The target is an HTH domain protein from Natrialba magadii.

Target sequence: MSHSMQATSPRTTPDGHSDDKLAADGDADKLLSILTDTDCRAILETITDTDDYLSASEVSDSCDVPLSTTYRKLDLLTDAAVLEERLRIRRSGQHVSEYTQKLDEISIAIEMDGGVAVELTQ

Starting nanobody, numbered sequentially along the chain: QVQLQESGGGLVQAGGSLRLSCAASGSTIIGYYMGWYRQAPGKQRELVAVISARVPYEADSVKGRFTISRDNAKNTVYLQMDSLRPEDTAVYYCNAQERSDNGERYWGQGTQVTVSS

The predicted pose of the binder on its target:
Amino acid sequence: MSHSMQATSPRTTPDGHSDDKLAADGDADKLLSILTDTDCRAILETITDTDDYLSASEVSDSCDVPLSTTYRKLDLLTDAAVLEERLRIRRSGQHVSEYTQKLDEISIAIEMDGGVAVELTQ
Amino acid sequence: QVQLQESGGGLVQAGGSLRLSCAASGSTIIGYYMGWYRQAPGKQRELVAVISARVPYEADSVKGRFTISRDNAKNTVYLQMDSLRPEDTAVYYCNAQERSDNGERYWGQGTQVTVSS
Repeated sequence: MSHSMQATSPRTTPDGHSDDKLAADGDADKLLSILTDTDCRAILETITDTDDYLSASEVSDSCDVPLSTTYRKLDLLTDAAVLEERLRIRRSGQHVSEYTQKLDEISIAIEMDGGVAVELTQ
Repeated sequence: QVQLQESGGGLVQAGGSLRLSCAASGSTIIGYYMGWYRQAPGKQRELVAVISARVPYEADSVKGRFTISRDNAKNTVYLQMDSLRPEDTAVYYCNAQERSDNGERYWGQGTQVTVSS
């Protein structure tokens, strides 16, 4: 079943949160497919359980997902704004990306006209 | 192994702008941290900017004036240099670092940037 979900500008709720609505186009479908992916969920659980920034190697070791796969999934999660990435330069001069949770909540509602609304809280 | 070729250097007056390009071959840049370093005569090579898949970092000395970006489809990374100063005079080197623990680092041959007062 295909429902039209309109993309709207973010608006501030009374408590100061910024909410985004996703249309049932490429962005919403991409987000939902990422969140149903087994490796993506394992990665998210690892990061949320740690409540800190983790490198790809730390994530890979913790959730037993191969490192190359871990980088691909971290890129997908970051592109979808589920994770936040920061770039660190270690004392060795090596560059390392670290990741933490950015997305706090996904709300899915079935509207009275049969539409599906997806809201994100960060 | 990735091979890197810089271009866009030259002579420019203070306050001017240049855009450096680094074309990569032999491998896609998608699996690399891409960066720019510079070395002035008699000084050590120093980091100017680096970019992961999406996140840029510009050194404090150039923040607000220089912008790093990448175009994965063209296998190219850029350094937009605005409000140039004589102290920016250096050879600028493109760098690629593999995204792994202790990833291998690759360097271009460098391109000269000279900023006259």

All structures and binding effects here were predicted by a model, and none was measured.

## Step 1: V50P and I51P

In the binder's CDR2, Val50 rested against target His95, and Ile51 grazed target Leu87. Replacing both with proline was predicted to be damaging. The complex could not be modelled reliably, perhaps because consecutive prolines distorted the strand leading into CDR2.

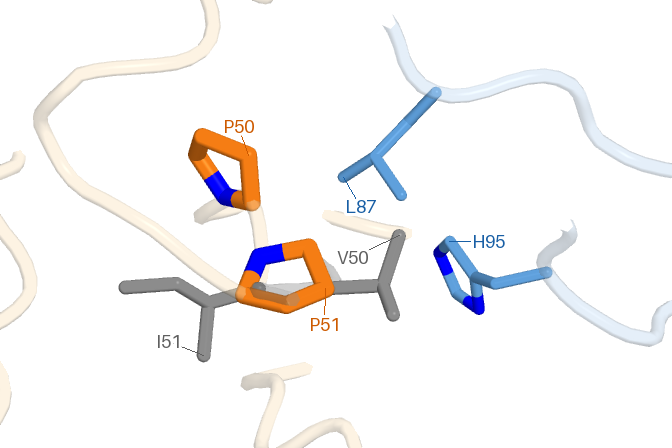
V50P and I51P near target Leu87 and His95, with old side chains gray, new ones orange and target residues blue. The close-ups each come from a single predicted structure, whose polar contacts are dashed; the text follows the consensus of the predictions, so the two can differ.

## Step 2: I51F and S100T

Binder Ile51 and CDR3 Ser100 made only glancing contact with target Leu87 and Tyr71, respectively. Computed binding went down with these changes. No dependable binding mode emerged, leaving the cause unclear.

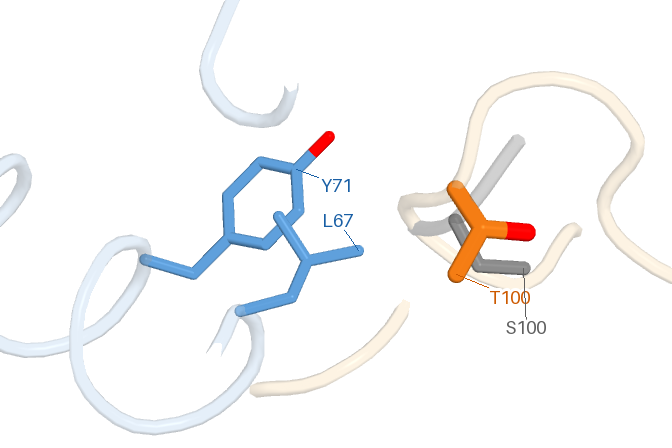
S100T beside target Leu67 and Tyr71.

## Step 3: V55I and R99K

CDR2 Val55 touched target Glu85, while CDR3 Arg99 lay against target Tyr71 and formed a salt bridge with Asp75. The pair was expected to reduce affinity sharply. The binder's placement became uncertain, although both substitutions were chemically conservative.

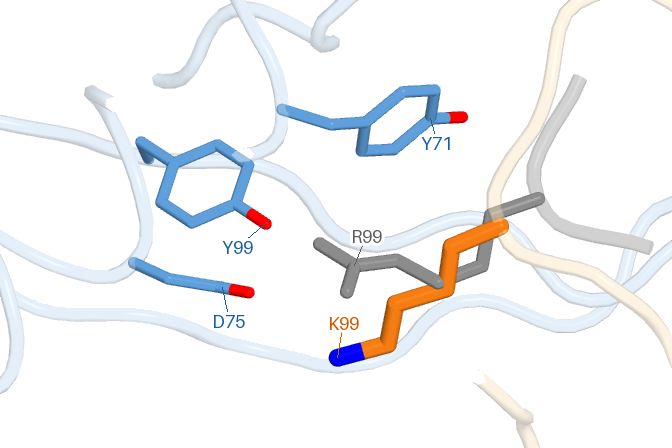
R99K with target Tyr71, Asp75 and Tyr99.

## Step 4: Y33F and S100I

CDR1 Tyr33 contacted target Leu87, His95, Val96 and Ser97, hydrogen bonding to the Ser97 backbone; binder Ser100 brushed target Tyr71. These changes were computed to be favorable, and the variant became the current lead.

Phe33 kept all four neighbors without the hydrogen bond, and Ile100 reached target Leu67, plausibly a useful hydrophobic pairing. Binder Arg105 also engaged the target loop at Ser92 and Gly93, while binder Gln97 lost its hydrogen bond to Gln94.

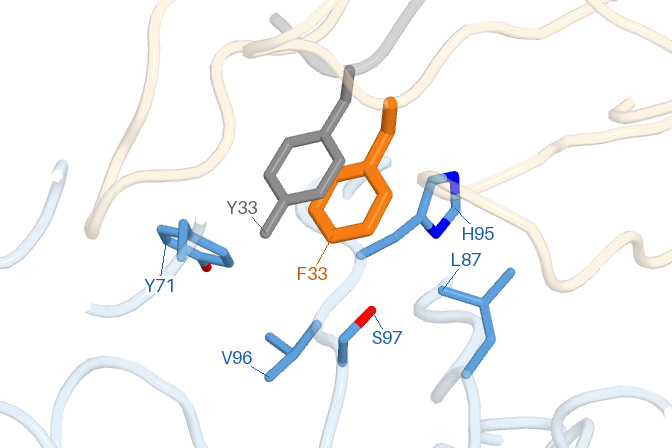
Y33F among target Leu87, His95, Val96 and Ser97.

## Step 5: V55A and R105E

Binder Val55 sat against target Glu85, and CDR3 Arg105 hydrogen bonded to the backbone of target Ser92 and Gly93. The changes were predicted to be tolerated, and the current lead stayed. Glu105 made no lasting contact, but Ala55 touched Glu85 and Arg86, and binder Tyr57 met target Leu87. Gains and losses may have balanced.

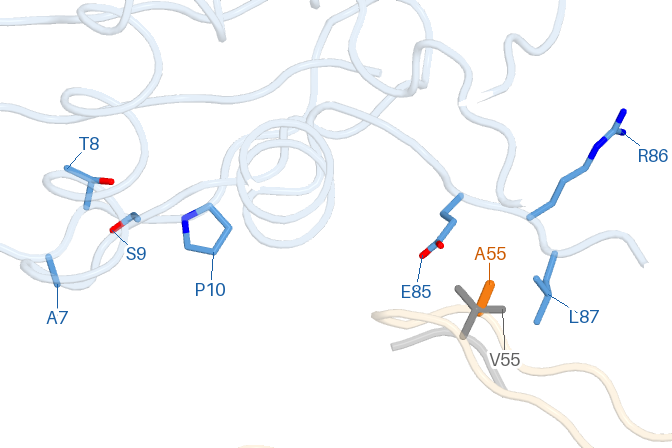
V55A near target Glu85, Arg86 and Leu87.

## Step 6: R99Y

Binder Arg99 paired with target Asp75 and held Tyr71 through packing and a backbone hydrogen bond. Tyrosine here was computed to be unfavorable. It still touched Tyr71 but lost both polar links, suggesting that an aromatic ring could not replace the charge pair.

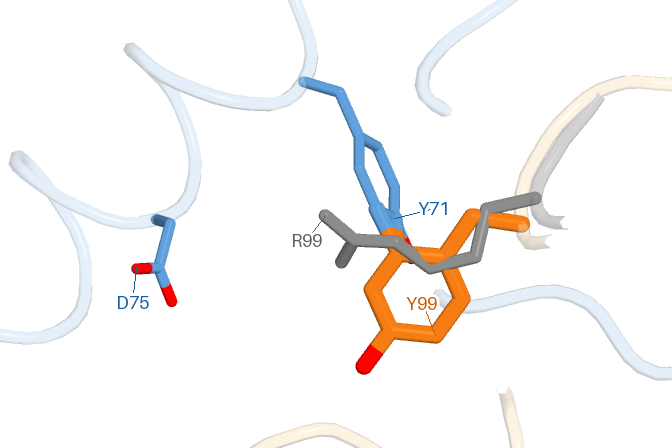
R99Y facing target Tyr71 and Asp75.

## Step 7: F33Y

Binder Phe33 was nestled among target Leu87, His95, Val96 and Ser97. Restoring tyrosine was expected to reduce affinity. The hydrogen bond to the Ser97 backbone returned, but packing there was lost, as was binder Arg105's bond to Ser92. In this background, the hydroxyl apparently cost more than it supplied.

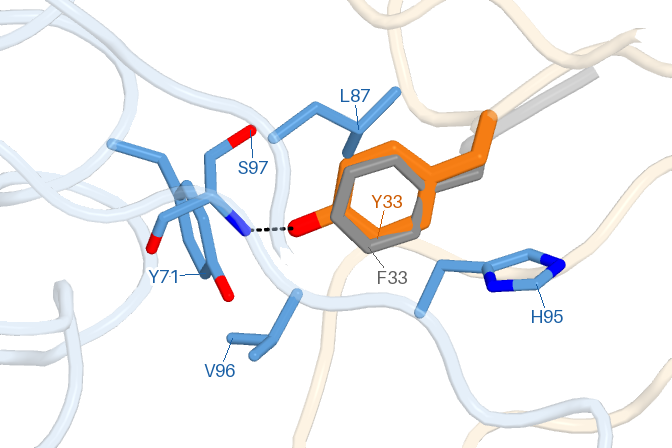
F33Y beside target Leu87, His95, Val96 and Ser97.

## Step 8: F33Y and R105E

Binder Phe33 covered the target patch around His95, and Arg105 held the backbone of target Ser92 and Gly93. Computed binding fell steeply. Tyr33 bonded to Ser97, Glu105 only skimmed Gly93 and Gln94, and binder Gly103 lost its bond to Gln94. Since this exceeded the loss in step 7, loosening the hold on that loop probably mattered here, though Glu105 had been tolerated in step 5.

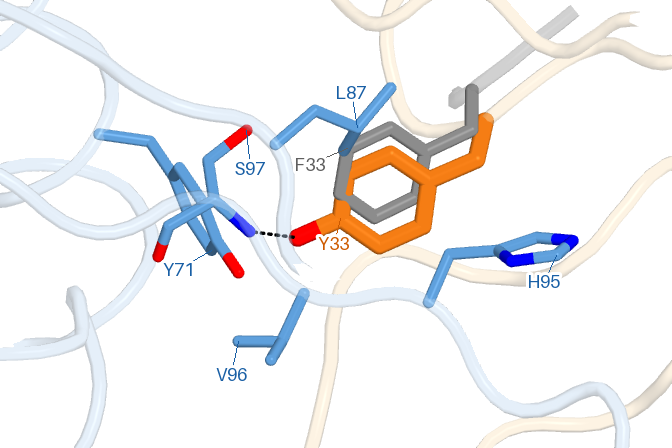
F33Y with target Leu87, His95, Val96 and Ser97.

## Step 9: S52Q and Q97Y

CDR2 Ser52 hydrogen bonded to target Glu85. CDR3 Gln97 touched target Gln94 and His95, bonding to the latter's backbone. Together the changes were predicted to be highly damaging. No trustworthy arrangement was found; either larger side chain might have crowded a close polar contact.

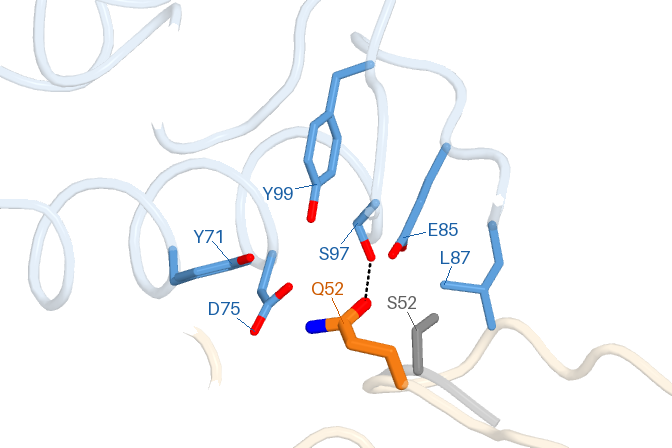
S52Q near target Glu85, Leu87 and Ser97.

## Step 10: V55F and Q97Y

Binder Val55 adjoined target Glu85, and Gln97 lay along target Gln94 and His95. Two aromatic replacements were computed to be strongly unfavorable. The binding mode was again unresolved. Sharing Q97Y with step 9 cast suspicion on that change, but it was never tested alone.

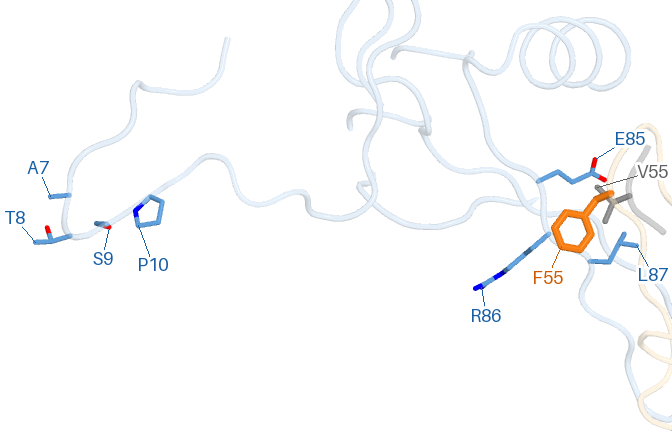
V55F by target Glu85, Arg86 and Leu87.

## Step 11: S52V and V55L

Both binder residues met target Glu85, Ser52 through a hydrogen bond and Val55 through packing. A large drop in affinity was expected from this pair. Leu55 spread across Glu85, Arg86 and Leu87, but Val52 made only faint contacts, and binder Arg105 lost contacts with Ser92 and Gly93. Removing the hydroxyl that served Glu85 was one plausible cause.

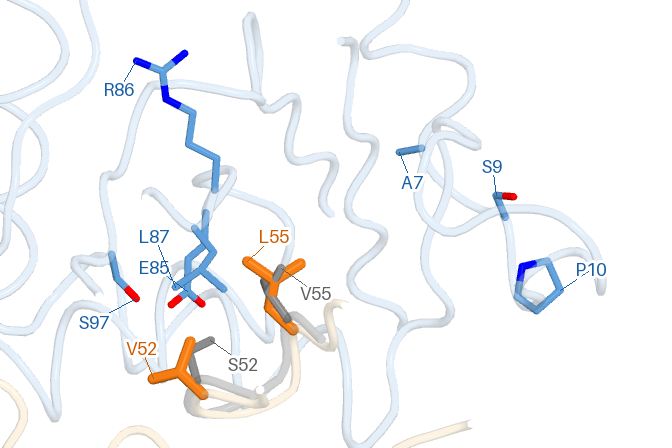
V55L and S52V around target Glu85, Arg86, Leu87 and Ser97.

## Step 12: F33Y and V55A

Binder Phe33 contacted target Leu87 and His95 through Ser97, while Val55 touched target Glu85. Computed binding went down. Tyr33 added its bond to Ser97 and Ala55 kept Glu85, but binder Tyr57 left target Ile89 and Arg105 lost its bond to Ser92. The result resembled step 7, so alanine may have mattered little.

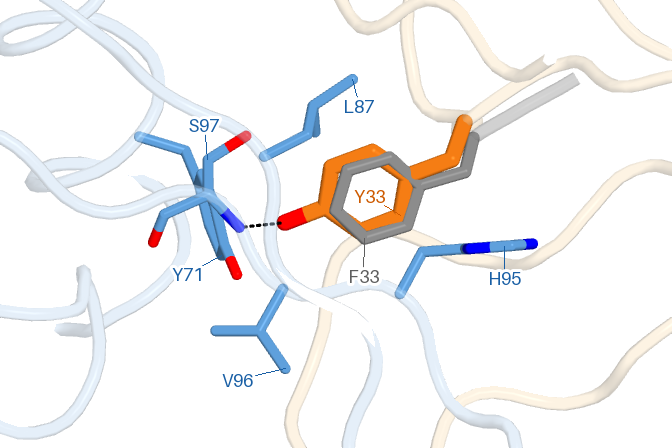
F33Y against target Leu87, His95, Val96 and Ser97.

## Step 13: A53H

CDR2 Ala53 scarcely reached target Asp75. Histidine was expected to enhance affinity, and it joined Phe33 and Ile100 in the current lead. His53 lay against Asp75 and Asp79 and hydrogen bonded to Asp79. Its ring probably filled unused space while offering a donor to the acidic face of this helix.

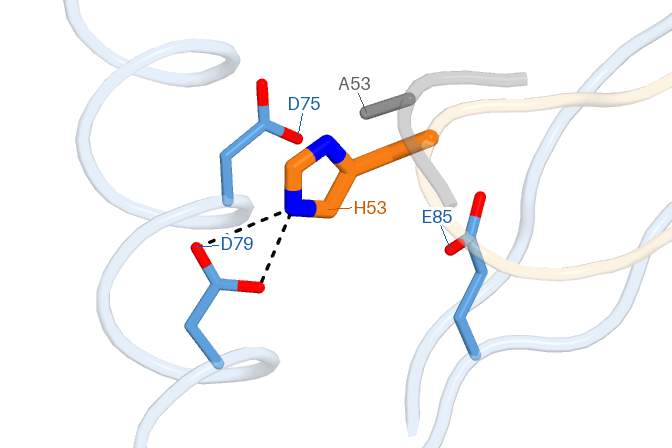
A53H near target Asp75, Asp79 and Glu85.

## Step 14: F33I

Binder Phe33 spanned target Leu87, His95, Val96 and Ser97. Isoleucine left computed binding essentially unchanged and was not carried forward. It retained only His95, while binder Gln97 gained packing on His95 and binder Arg99 hydrogen bonded to target Tyr99. These may have compensated for the missing ring.

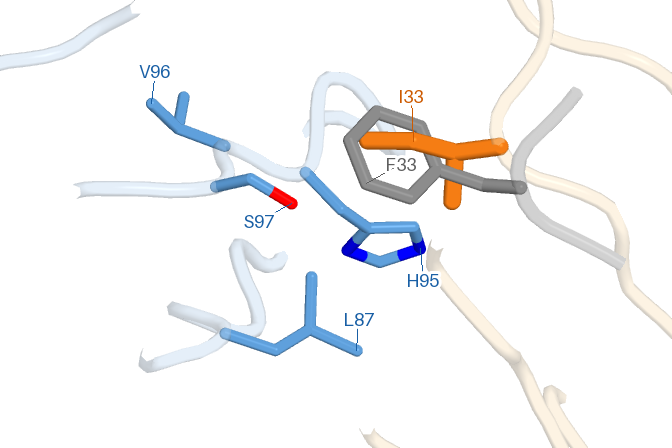
F33I amid target Leu87, His95, Val96 and Ser97.

## Step 15: Y57V and I100P

CDR2 Tyr57 leaned on target Ile89, and binder Ile100 on target Leu67. The pair was predicted to be tolerated, without displacing the current lead. Val57 touched Leu87 and Ile89, and Pro100 touched Leu67 and Tyr71. The wider nonpolar contact perhaps offset three lost CDR3 hydrogen bonds, to target Ser92, Gln94 and His95.

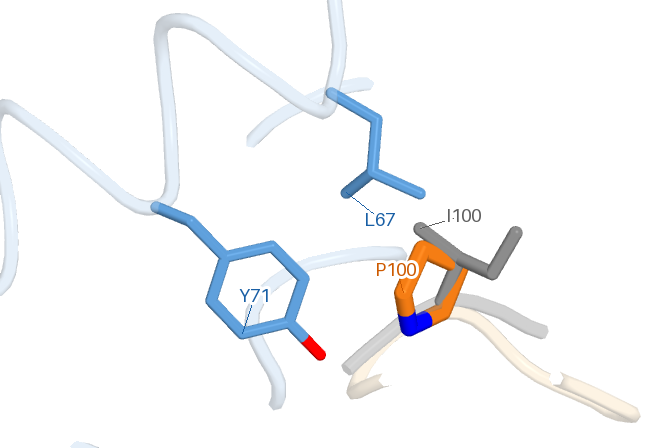
I100P next to target Leu67 and Tyr71.

## Step 16: F33Y and R54T

Binder Phe33 occupied the patch around target His95. CDR2 Arg54 touched target Thr78, formed a salt bridge with Asp79 and made a backbone hydrogen bond with Glu85. The combination was predicted to be advantageous, and both changes entered the current lead.

Thr54 gave up the salt bridge but kept the other contacts and added a hydrogen bond to Glu85. Tyr33 bonded to Ser97 with its packing intact, and binder Val55 reached Arg86. Tyrosine's earlier showing pointed toward threonine as the source of the gain, but His53 had arrived since, and neither change was isolated in this background.

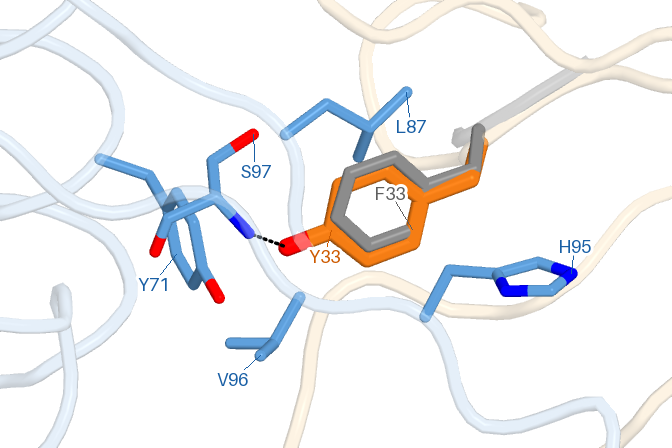
F33Y alongside target Leu87, His95, Val96 and Ser97.

## Step 17: I30T and H53N

CDR1 Ile30 lightly touched target Asp75, while binder His53 contacted Asp75 and Asp79, bonding to the latter. These changes were computed to be unfavorable. Thr30 had no steady partner; Asn53 hydrogen bonded to both aspartates but packed only against Asp75. The ring's coverage may have been worth more than another hydrogen bond, although Thr30 could also have contributed.

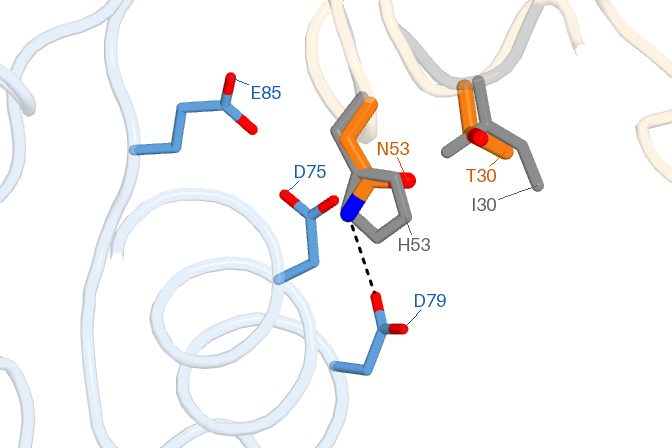
H53N and I30T near target Asp75, Asp79 and Glu85.

## Step 18: R99L and G103N

Binder Arg99 engaged target Tyr71 and Asp75, and the backbone of CDR3 Gly103 bonded to target Gln94. Computed binding dropped markedly. Leu99 still touched Tyr71 and Asn103 bonded to Gln94, but the salt bridge vanished. Binder Asp101 also lost target Ser57, and Arg105 lost contacts with Ser92 and Gly93, suggesting a wider disturbance of CDR3.

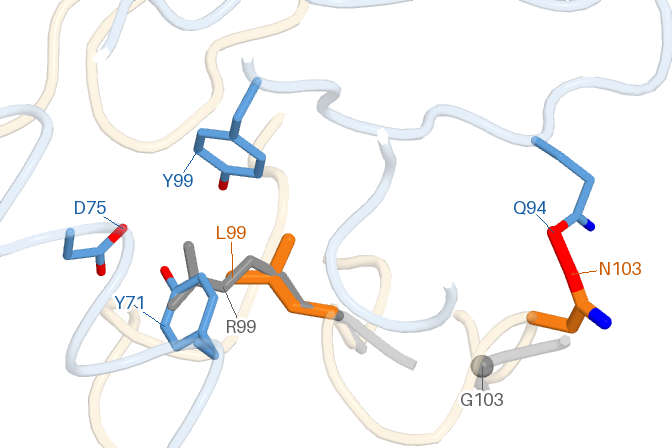
R99L and G103N with target Tyr71, Asp75, Gln94 and Tyr99.

## The resulting design

The best design came from step 16 and differed from the start by A53H, R54T and S100I, with position 33 back to tyrosine. Its predicted binding was far better than the starting nanobody's, and its interface was modelled with confidence.

Final sequence: QVQLQESGGGLVQAGGSLRLSCAASGSTIIGYYMGWYRQAPGKQRELVAVISHTVPYEADSVKGRFTISRDNAKNTVYLQMDSLRPEDTAVYYCNAQERIDNGERYWGQGTQVTVSS

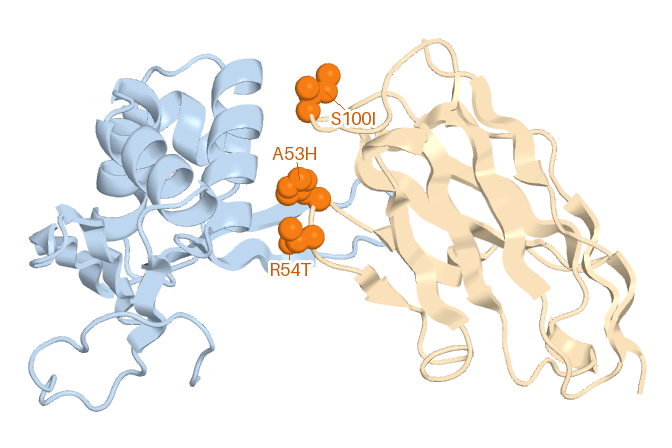
The final complex, with the target pale blue, the binder pale orange and side chains that differ from the start as orange spheres.

## What the target wants

Along the target's helices, the predictions favored binder His53 against Asp75 and Asp79, Arg99 against Tyr71 and Asp75, and a nonpolar residue at 100 against Leu67. At target Glu85, they favored small hydroxyl-bearing residues, Ser52 and Thr54, with compact Val55 alongside.

The target surface around Leu87 and His95 accepted tyrosine, phenylalanine or isoleucine at binder position 33, with the preference depending on the surrounding changes. Binder Tyr37, Val50 and Gln97 also held His95, and Tyr57 covered Ile89. Gly103 and Arg105 hydrogen bonded to the loop from Ser92 to Gln94, although Arg105 was dispensable in one combination.

The predictions argued most consistently against replacing binder Arg99, even with lysine. They also disfavored designs with prolines at 50 and 51, phenylalanine at 51, tyrosine at 97, a replacement for Ser52 or larger residues at 55, though each of these was tested only in a pair.